# Substitutions in a nanobody designed against a NIPSNAP protein

The surface this nanobody covers on its target, a NIPSNAP protein from Alphaproteobacteria, consists of a helix, the loop and strand that follow it, and one face of a second helix. All structures and binding effects here come from computation, and none is measured.

Target sequence: MSGYVYLAHLSIPRDMEDAFNALYDSGYVPNLLQVPGVRACRRFKLEWSDSEMPEYLAFYEVDSPDVPKSAAWKEASVRCGWAEKIRPHLTTRRHGLFRELSQAESEAASAIPPGT

Starting nanobody: QVQLVESGGGLVQAGGSLRLSCAVSGRLSSGYSDGWFRQAPGKEREFVATIRSSDGSTLYADSVKGRFTISRDTAKNMVFLQMNSLKIEDTALYYCAVKQWYRIRGTGSWLAIYYWGQGTQVTVSS

The two are predicted to dock like this:
């Protein structure tokens, strides 16, 4: 059974970070957790990188690739004022939907031929 | 431990109405939503409606908007689904559900857990 994750890589000017994190944690994430098929959200701040990388990562575990595109997601995502208060200040916005590789896919990519 | 008991299902003619009820016990005091899902034979379980504990905000599947209304009586721990203008394609086993979410302490992470009832059958005939 494959899992799916939806990632948001975001950057915002330093003087907006407190407002960004406060609204994310108090409004945006709790609203999205109501959406059918959202199982978890984890948020991270960059500690180091070997190249340019957005400073904030949001990581949603979802039941299908369609969850972030659903009407329910769109309705929930606008209720906290994110589009008005935060989104205009974001300097990087990158999103992606990833499917967890199956055991068969992972084993085929790294398989070692039988010894005999 | 969350317990959910649905009632109110039955046989109804197309264009008719039914009201489903769900008695809910054992959920945490905050950070949850109550809802309804359904499963027709040979199909995956699908979302119907949800109502959030904190502010009563609702979400509906597109297929039921304007016809179904979710509501609650918080004093009696009851959740309801008013189903109007029923169609043959609404025939399904209807499940009451509670989605409980919580923040893992000391982190920016959230988890959600579903709890399910046994289901109540709605059959819409022509």
């Amino acid at each position: 059974m494959s899992g799916y994750v939806y990632l948001a890589h975001l950057s915002i000017p330093r003087d907006m970070e407190d407002a960004f994190n406060a609204l994310y944690d108090s409004g945006y994430v709790p609203n999205l957790l109501q959406v059918p098929g959202v199982r978890a959200c984890r948020r991270f701040k960059l500690e180091w990188s070997d190249s340019e990388m957005p400073e904030y990562l949001a990581f949603y575990e979802v039941d299908s690739p369609d969850v972030p595109k659903s009407a329910a997601w769109k309705e929930a995502s606008v209720r906290c004022g994110w589009a008005e208060k935060i989104r205009p200040h974001l300097t990087t916005r990158r999103h992606g939907l990833f499917r967890e590789l199956s055991q068969a896919e992972s084993e085929a990519a790294s398989a070692i031929p039988p010894g005999t | 431990q969350v317990q959910l008991v649905e009632s109110g299902g039955g046989l109804v003619q197309a264009g008719g109405s039914l009201r489903l009820s769900c008695a809910v016990s054992g959920r945490l005091s905050s950070g949850y939503s109550d809802g309804w899902f359904r499963q027709a034979p040979g199909k995956e379980r699908e979302f119907v409606a949800t109502i959030r504990s904190s502010d009563g905000s609702t979400l509906y599947a597109d297929s039921v908007k304007g016809r179904f209304t979710i509501s609650r009586d918080t004093a009696k721990n009851m959740v309801f689904l008013q189903m109007n203008s029923l169609k043959i394609e609404d025939t399904a086993l209807y499940y009451c559900a509670v989605k409980q979410w919580y923040r893992i302490r000391g982190t920016g992470s959230w988890l959600a857990i579903y709890y399910w009832g046994q289901g109540t059958q709605v059959t819409v005939s022509s």

Numbering is sequential along each chain and follows no antibody scheme. The binder's CDR2 meets the target around Q34 and R79, while CDR3 reaches across L33 to the strand bearing R39 and C41. Each mutant is compared with the working design, meaning the best one so far.

## R52F

A note on R52F in CDR2: it weakens predicted affinity. The original arginine packs against target P30 and Q34 and hydrogen bonds to N31. Phenylalanine cannot make that bond, which may matter, but the mutant has no reliable pose to inspect.

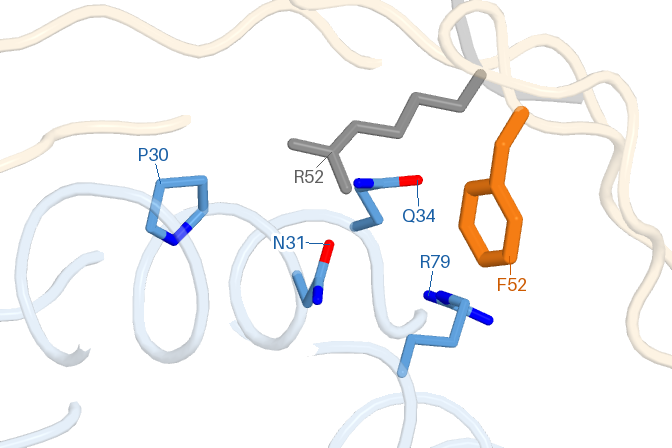
R52F near target P30, N31, Q34 and R79, with the old side chain gray, the new one orange and target residues blue. Here and below, any dashes link polar atoms that lie close in one sampled model; the text follows the consensus of the predictions, so the two can differ.

## T58Q

Put simply, T58Q is expected to make the binder stick less tightly. T58, in CDR2, hydrogen bonds to target R79 through its backbone, which glutamine could also do. The mutant's placement is uncertain, and the contacts don't explain the loss.

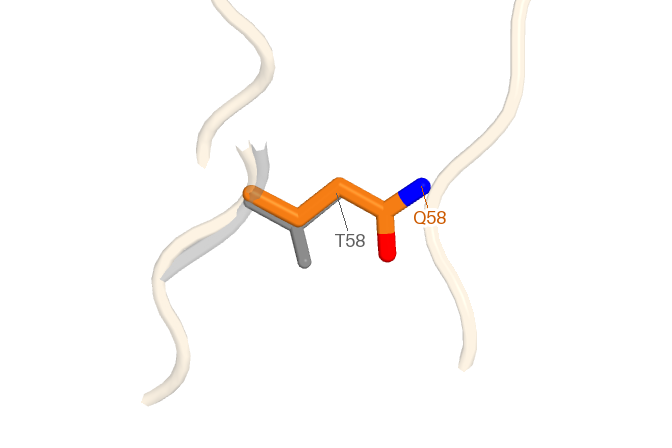
T58Q, with no target residue close enough to be drawn.

## W110L

When W110L is introduced into CDR3, modelled binding is weakened. The tryptophan rests on target V29 and L33, and its backbone pairs with that of C41. The mutant yields no trustworthy complex, but leucine plausibly covers too little of this hydrophobic patch.

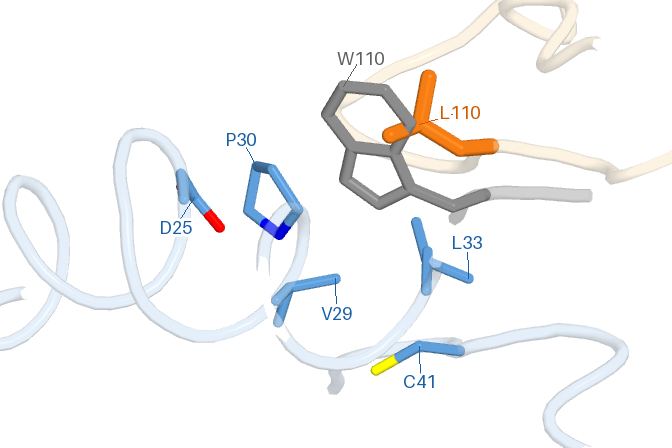
W110L laid onto the earlier design's pose, beside target D25, V29, P30, L33 and C41.

## I51L and R52Y

I51L with R52Y: a worse binder, by prediction. In CDR2, I51 only grazes target Q34, while R52 contacts P30, N31 and Q34. The new binding mode is unresolved. The result echoes R52F, though neither substitution can be blamed alone.

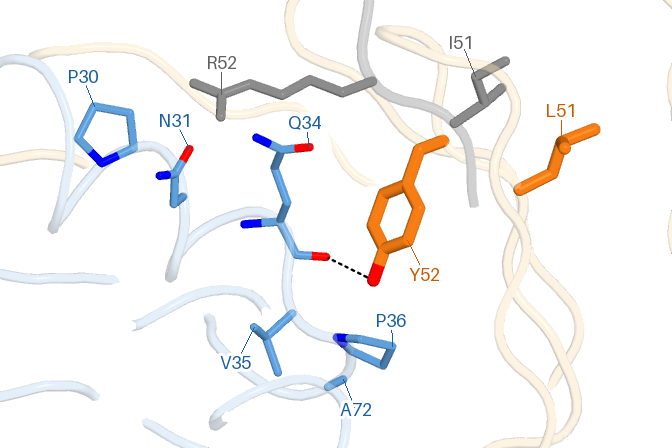
I51L and R52Y near target P30, N31, Q34, V35, P36 and A72.

## R52L

After R52L, predicted affinity is much higher. Leucine gives up arginine's hydrogen bond to target N31 and its contact with P30, and packs against N31 and Q34. That bond is evidently dispensable, and a compact side chain may simply fit these two amides well. This mutant becomes the working design.

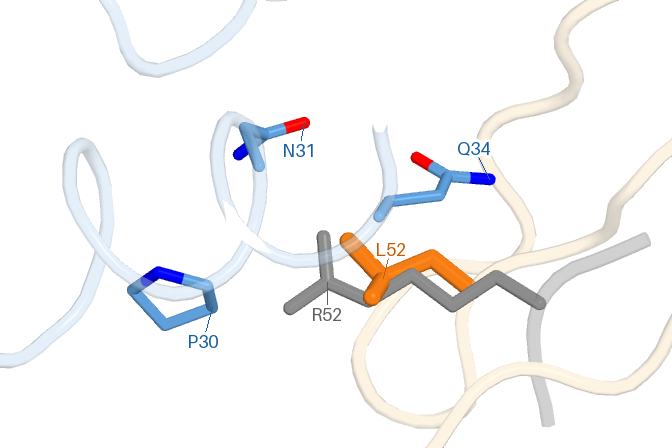
R52L beside target P30, N31 and Q34.

## L52N

Under L52N, computed affinity goes down. Asparagine packs on target Q34 and hydrogen bonds to it, but loses leucine's contact with N31. Elsewhere, binder F37 gains packing on target P36, and binder S57 a hydrogen bond to R79. These additions apparently don't make up for losing the leucine.

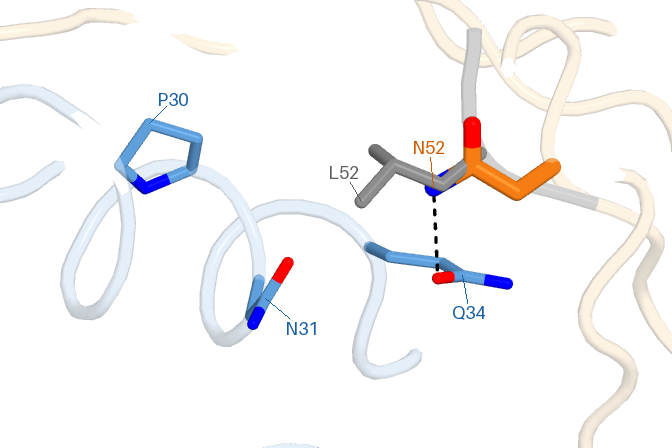
L52N beside target P30, N31 and Q34.

## L52I

L52I weakens predicted affinity sharply. Leucine's packing on target N31 and Q34 gives way to a complex that cannot be modelled with confidence. The two residues are isomers, so shape is the likely issue: isoleucine branches closer to the backbone.

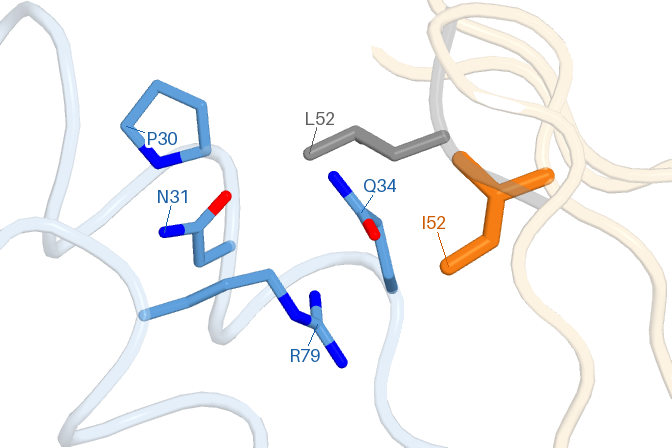
L52I near target P30, N31, Q34 and R79.

## L52G

In short, L52G is predicted to loosen the binder's hold. With no side chain, position 52 leaves target N31 and only brushes Q34. Binder F37 picks up target P36, but the lost packing seems to count for more.

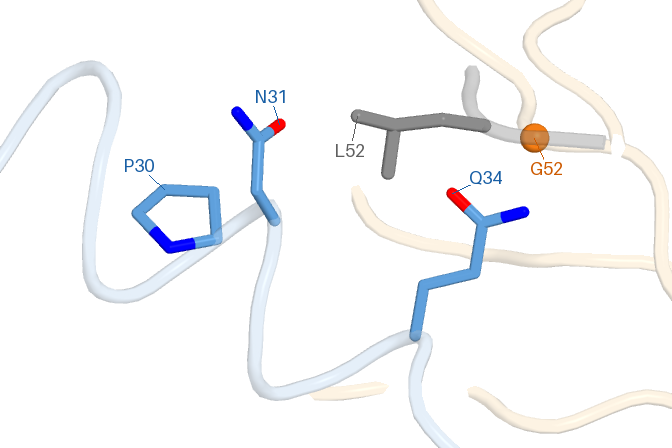
L52G beside target P30, N31 and Q34.

## L52S

With L52S in the working design, modelled binding is weakened. Serine hardly reaches target Q34 and misses N31, suggesting that it is too short. Binder S57 gains a hydrogen bond to target R79, while binder K99 stops packing on L33.

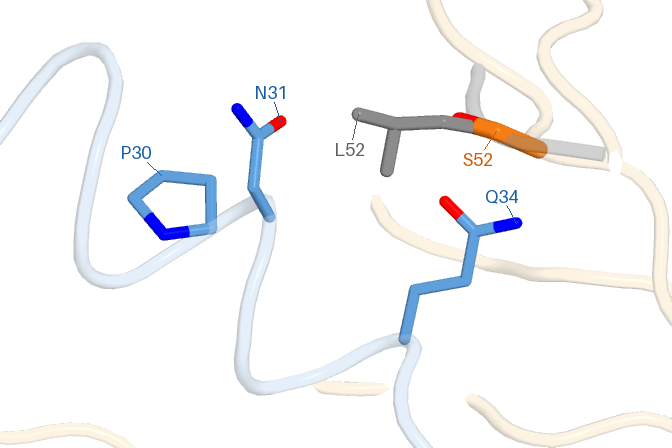
L52S beside target P30, N31 and Q34.

## L52Q

L52Q gives a far worse binder in the prediction. No dependable pose shows what replaces leucine's contacts with target N31 and Q34. Glutamine has both reach and hydrogen-bonding groups, so the size of the drop is unexplained. L52 stays.

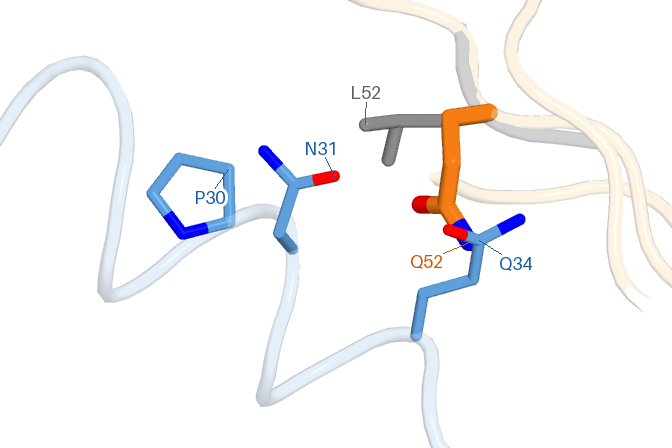
L52Q laid onto the earlier design's pose, beside target P30, N31 and Q34.

## T50N

After T50N in CDR2, expected affinity is higher. Threonine only packs against target Q34. Asparagine keeps that packing and hydrogen bonds to both the side chain and the backbone of Q34. Its amide can donate and accept, which probably suits a glutamine partner. N50 joins L52 in the working design.

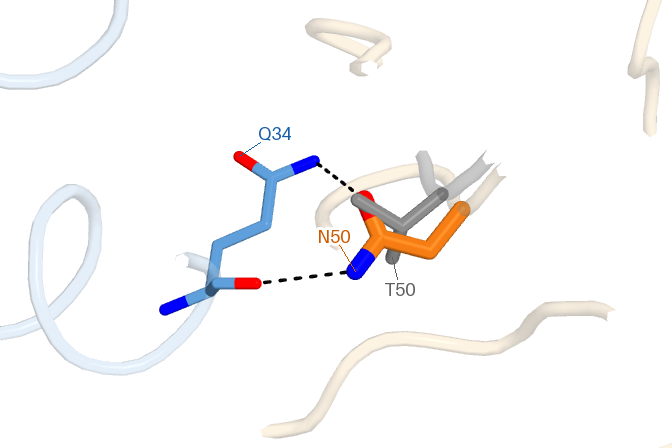
T50N beside target Q34.

## W101I

Under W101I in CDR3, predicted affinity falls. In the working design, tryptophan spans target P30, L33 and Q34, whereas isoleucine touches only L33 and Q34. Binder N50 also loses its packing and hydrogen bonds with Q34.

There are gains: binder S33 bonds to target Q34, binder L59 packs on P36, and binder G108 pairs backbones with R43. Still, the large ring may help hold Q34 where N50 can engage it, and W101 is retained.

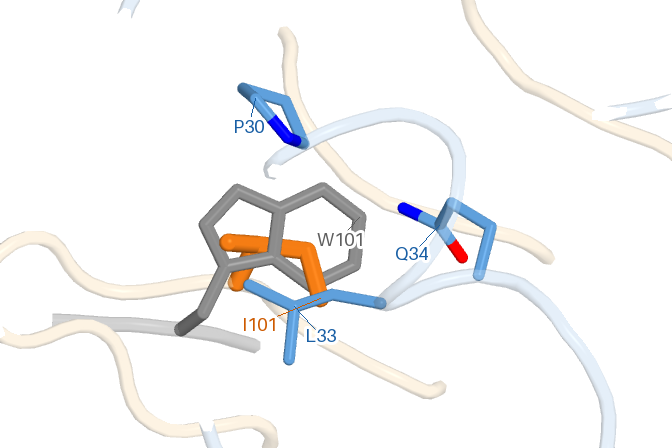
W101I beside target P30, L33 and Q34.

## L52K and S109T

L52K and S109T together improve predicted affinity. In CDR2, lysine keeps leucine's packing on target Q34 and trades packing on N31 for a hydrogen bond. In CDR3, threonine packs on target R42 as serine does, but its hydrogen bond goes to R42 instead of the R43 backbone.

Elsewhere, binder S57 gains a hydrogen bond to Q34, K65 a salt bridge with E75, and G108 a backbone pairing with R43. Binder L59, K99 and W101 lose packing on E75, L33 and P30, respectively. The added polar contacts may explain the gain, but neither substitution is tested alone. Both are carried forward.

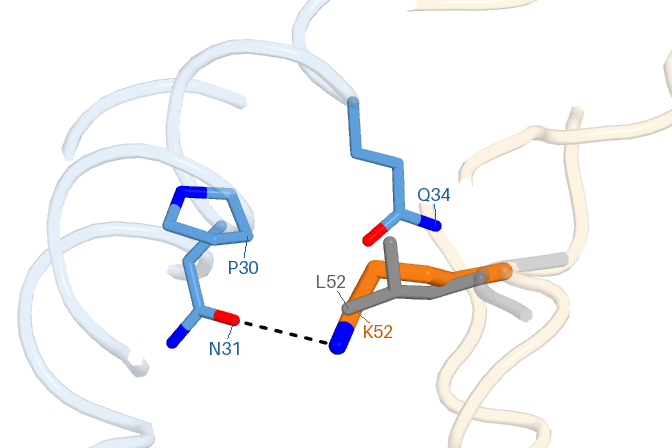
L52K beside target P30, N31 and Q34.

## A112E

Put plainly, A112E is expected to make the binder stick far less tightly. A112, in CDR3, pairs its backbone with that of target R39. Glutamate might seem a natural partner for arginine, yet the mutant has no convincing pose. A longer, charged side chain may disrupt the close backbone approach, so alanine stays.

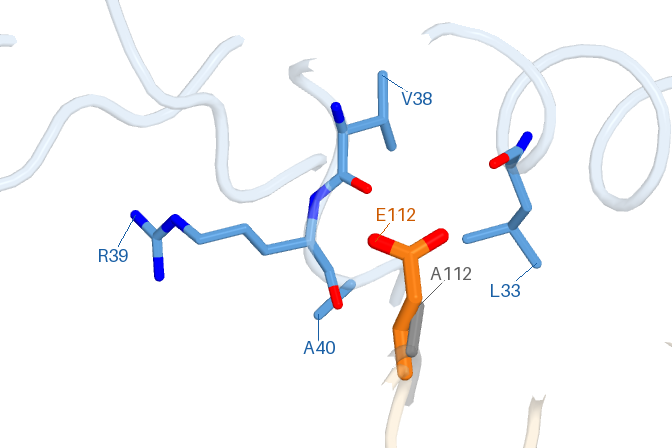
A112E laid onto the earlier design's pose, beside target L33, V38, R39 and A40.

## Y114R

When Y114R enters CDR3, computed binding is greatly weakened. Tyrosine packs against target P36 and hydrogen bonds to its backbone. Arginine does neither and just skims G37. Aromatic rings often sit well on proline, which likely explains the preference for tyrosine.

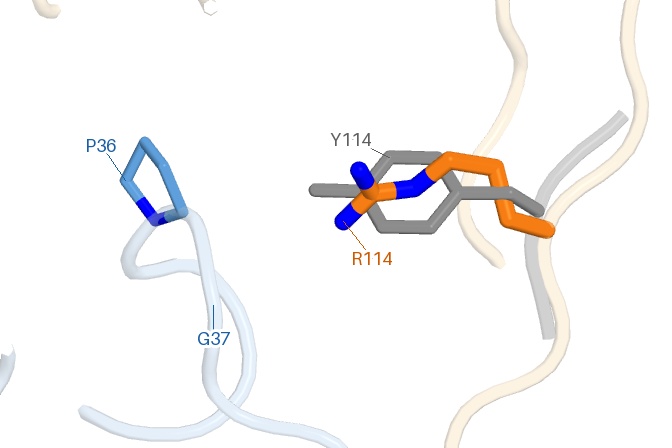
Y114R beside target P36 and G37.

## The final design

The best design overall carries T50N, L52K and S109T, so the original R52 ends as lysine. It is predicted to bind far better than the start, with a confidently modelled interface.

Final nanobody: QVQLVESGGGLVQAGGSLRLSCAVSGRLSSGYSDGWFRQAPGKEREFVANIKSSDGSTLYADSVKGRFTISRDTAKNMVFLQMNSLKIEDTALYYCAVKQWYRIRGTGTWLAIYYWGQGTQVTVSS

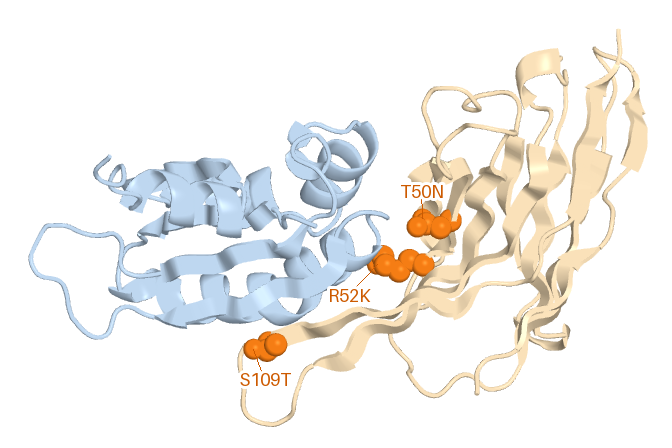
The whole final complex, with the target pale blue, the binder pale orange and side chains that differ from the start as orange spheres.

## What this target wants from a binder

The predictions favor surrounding target Q34, with an amide at binder position 50, a large aromatic at 101, and support from S57 and L59. At 52, they favor leucine, or lysine as tested alongside T109, both of which contact target N31 and Q34. Arginine contacts them too and fares much worse than leucine, so reach alone is not enough.

Along the target strand, the models favor backbone pairing from binder G108, W110 and A112, with tryptophan covering V29 and L33 and alanine opposite R39. Target P36 is met by binder Y114, F37 and F47. Binder K99 bonds to the backbone around target V35, T58 to R79, and K65 and R103 form salt bridges with E75 and D25, though the lysines and arginine here are never varied.

The predictions argue against aromatics, very small residues, isoleucine or amides at 52, and against glutamine at 58. They also disfavor smaller aliphatic replacements for W101 or W110, glutamate at 112 and arginine at 114.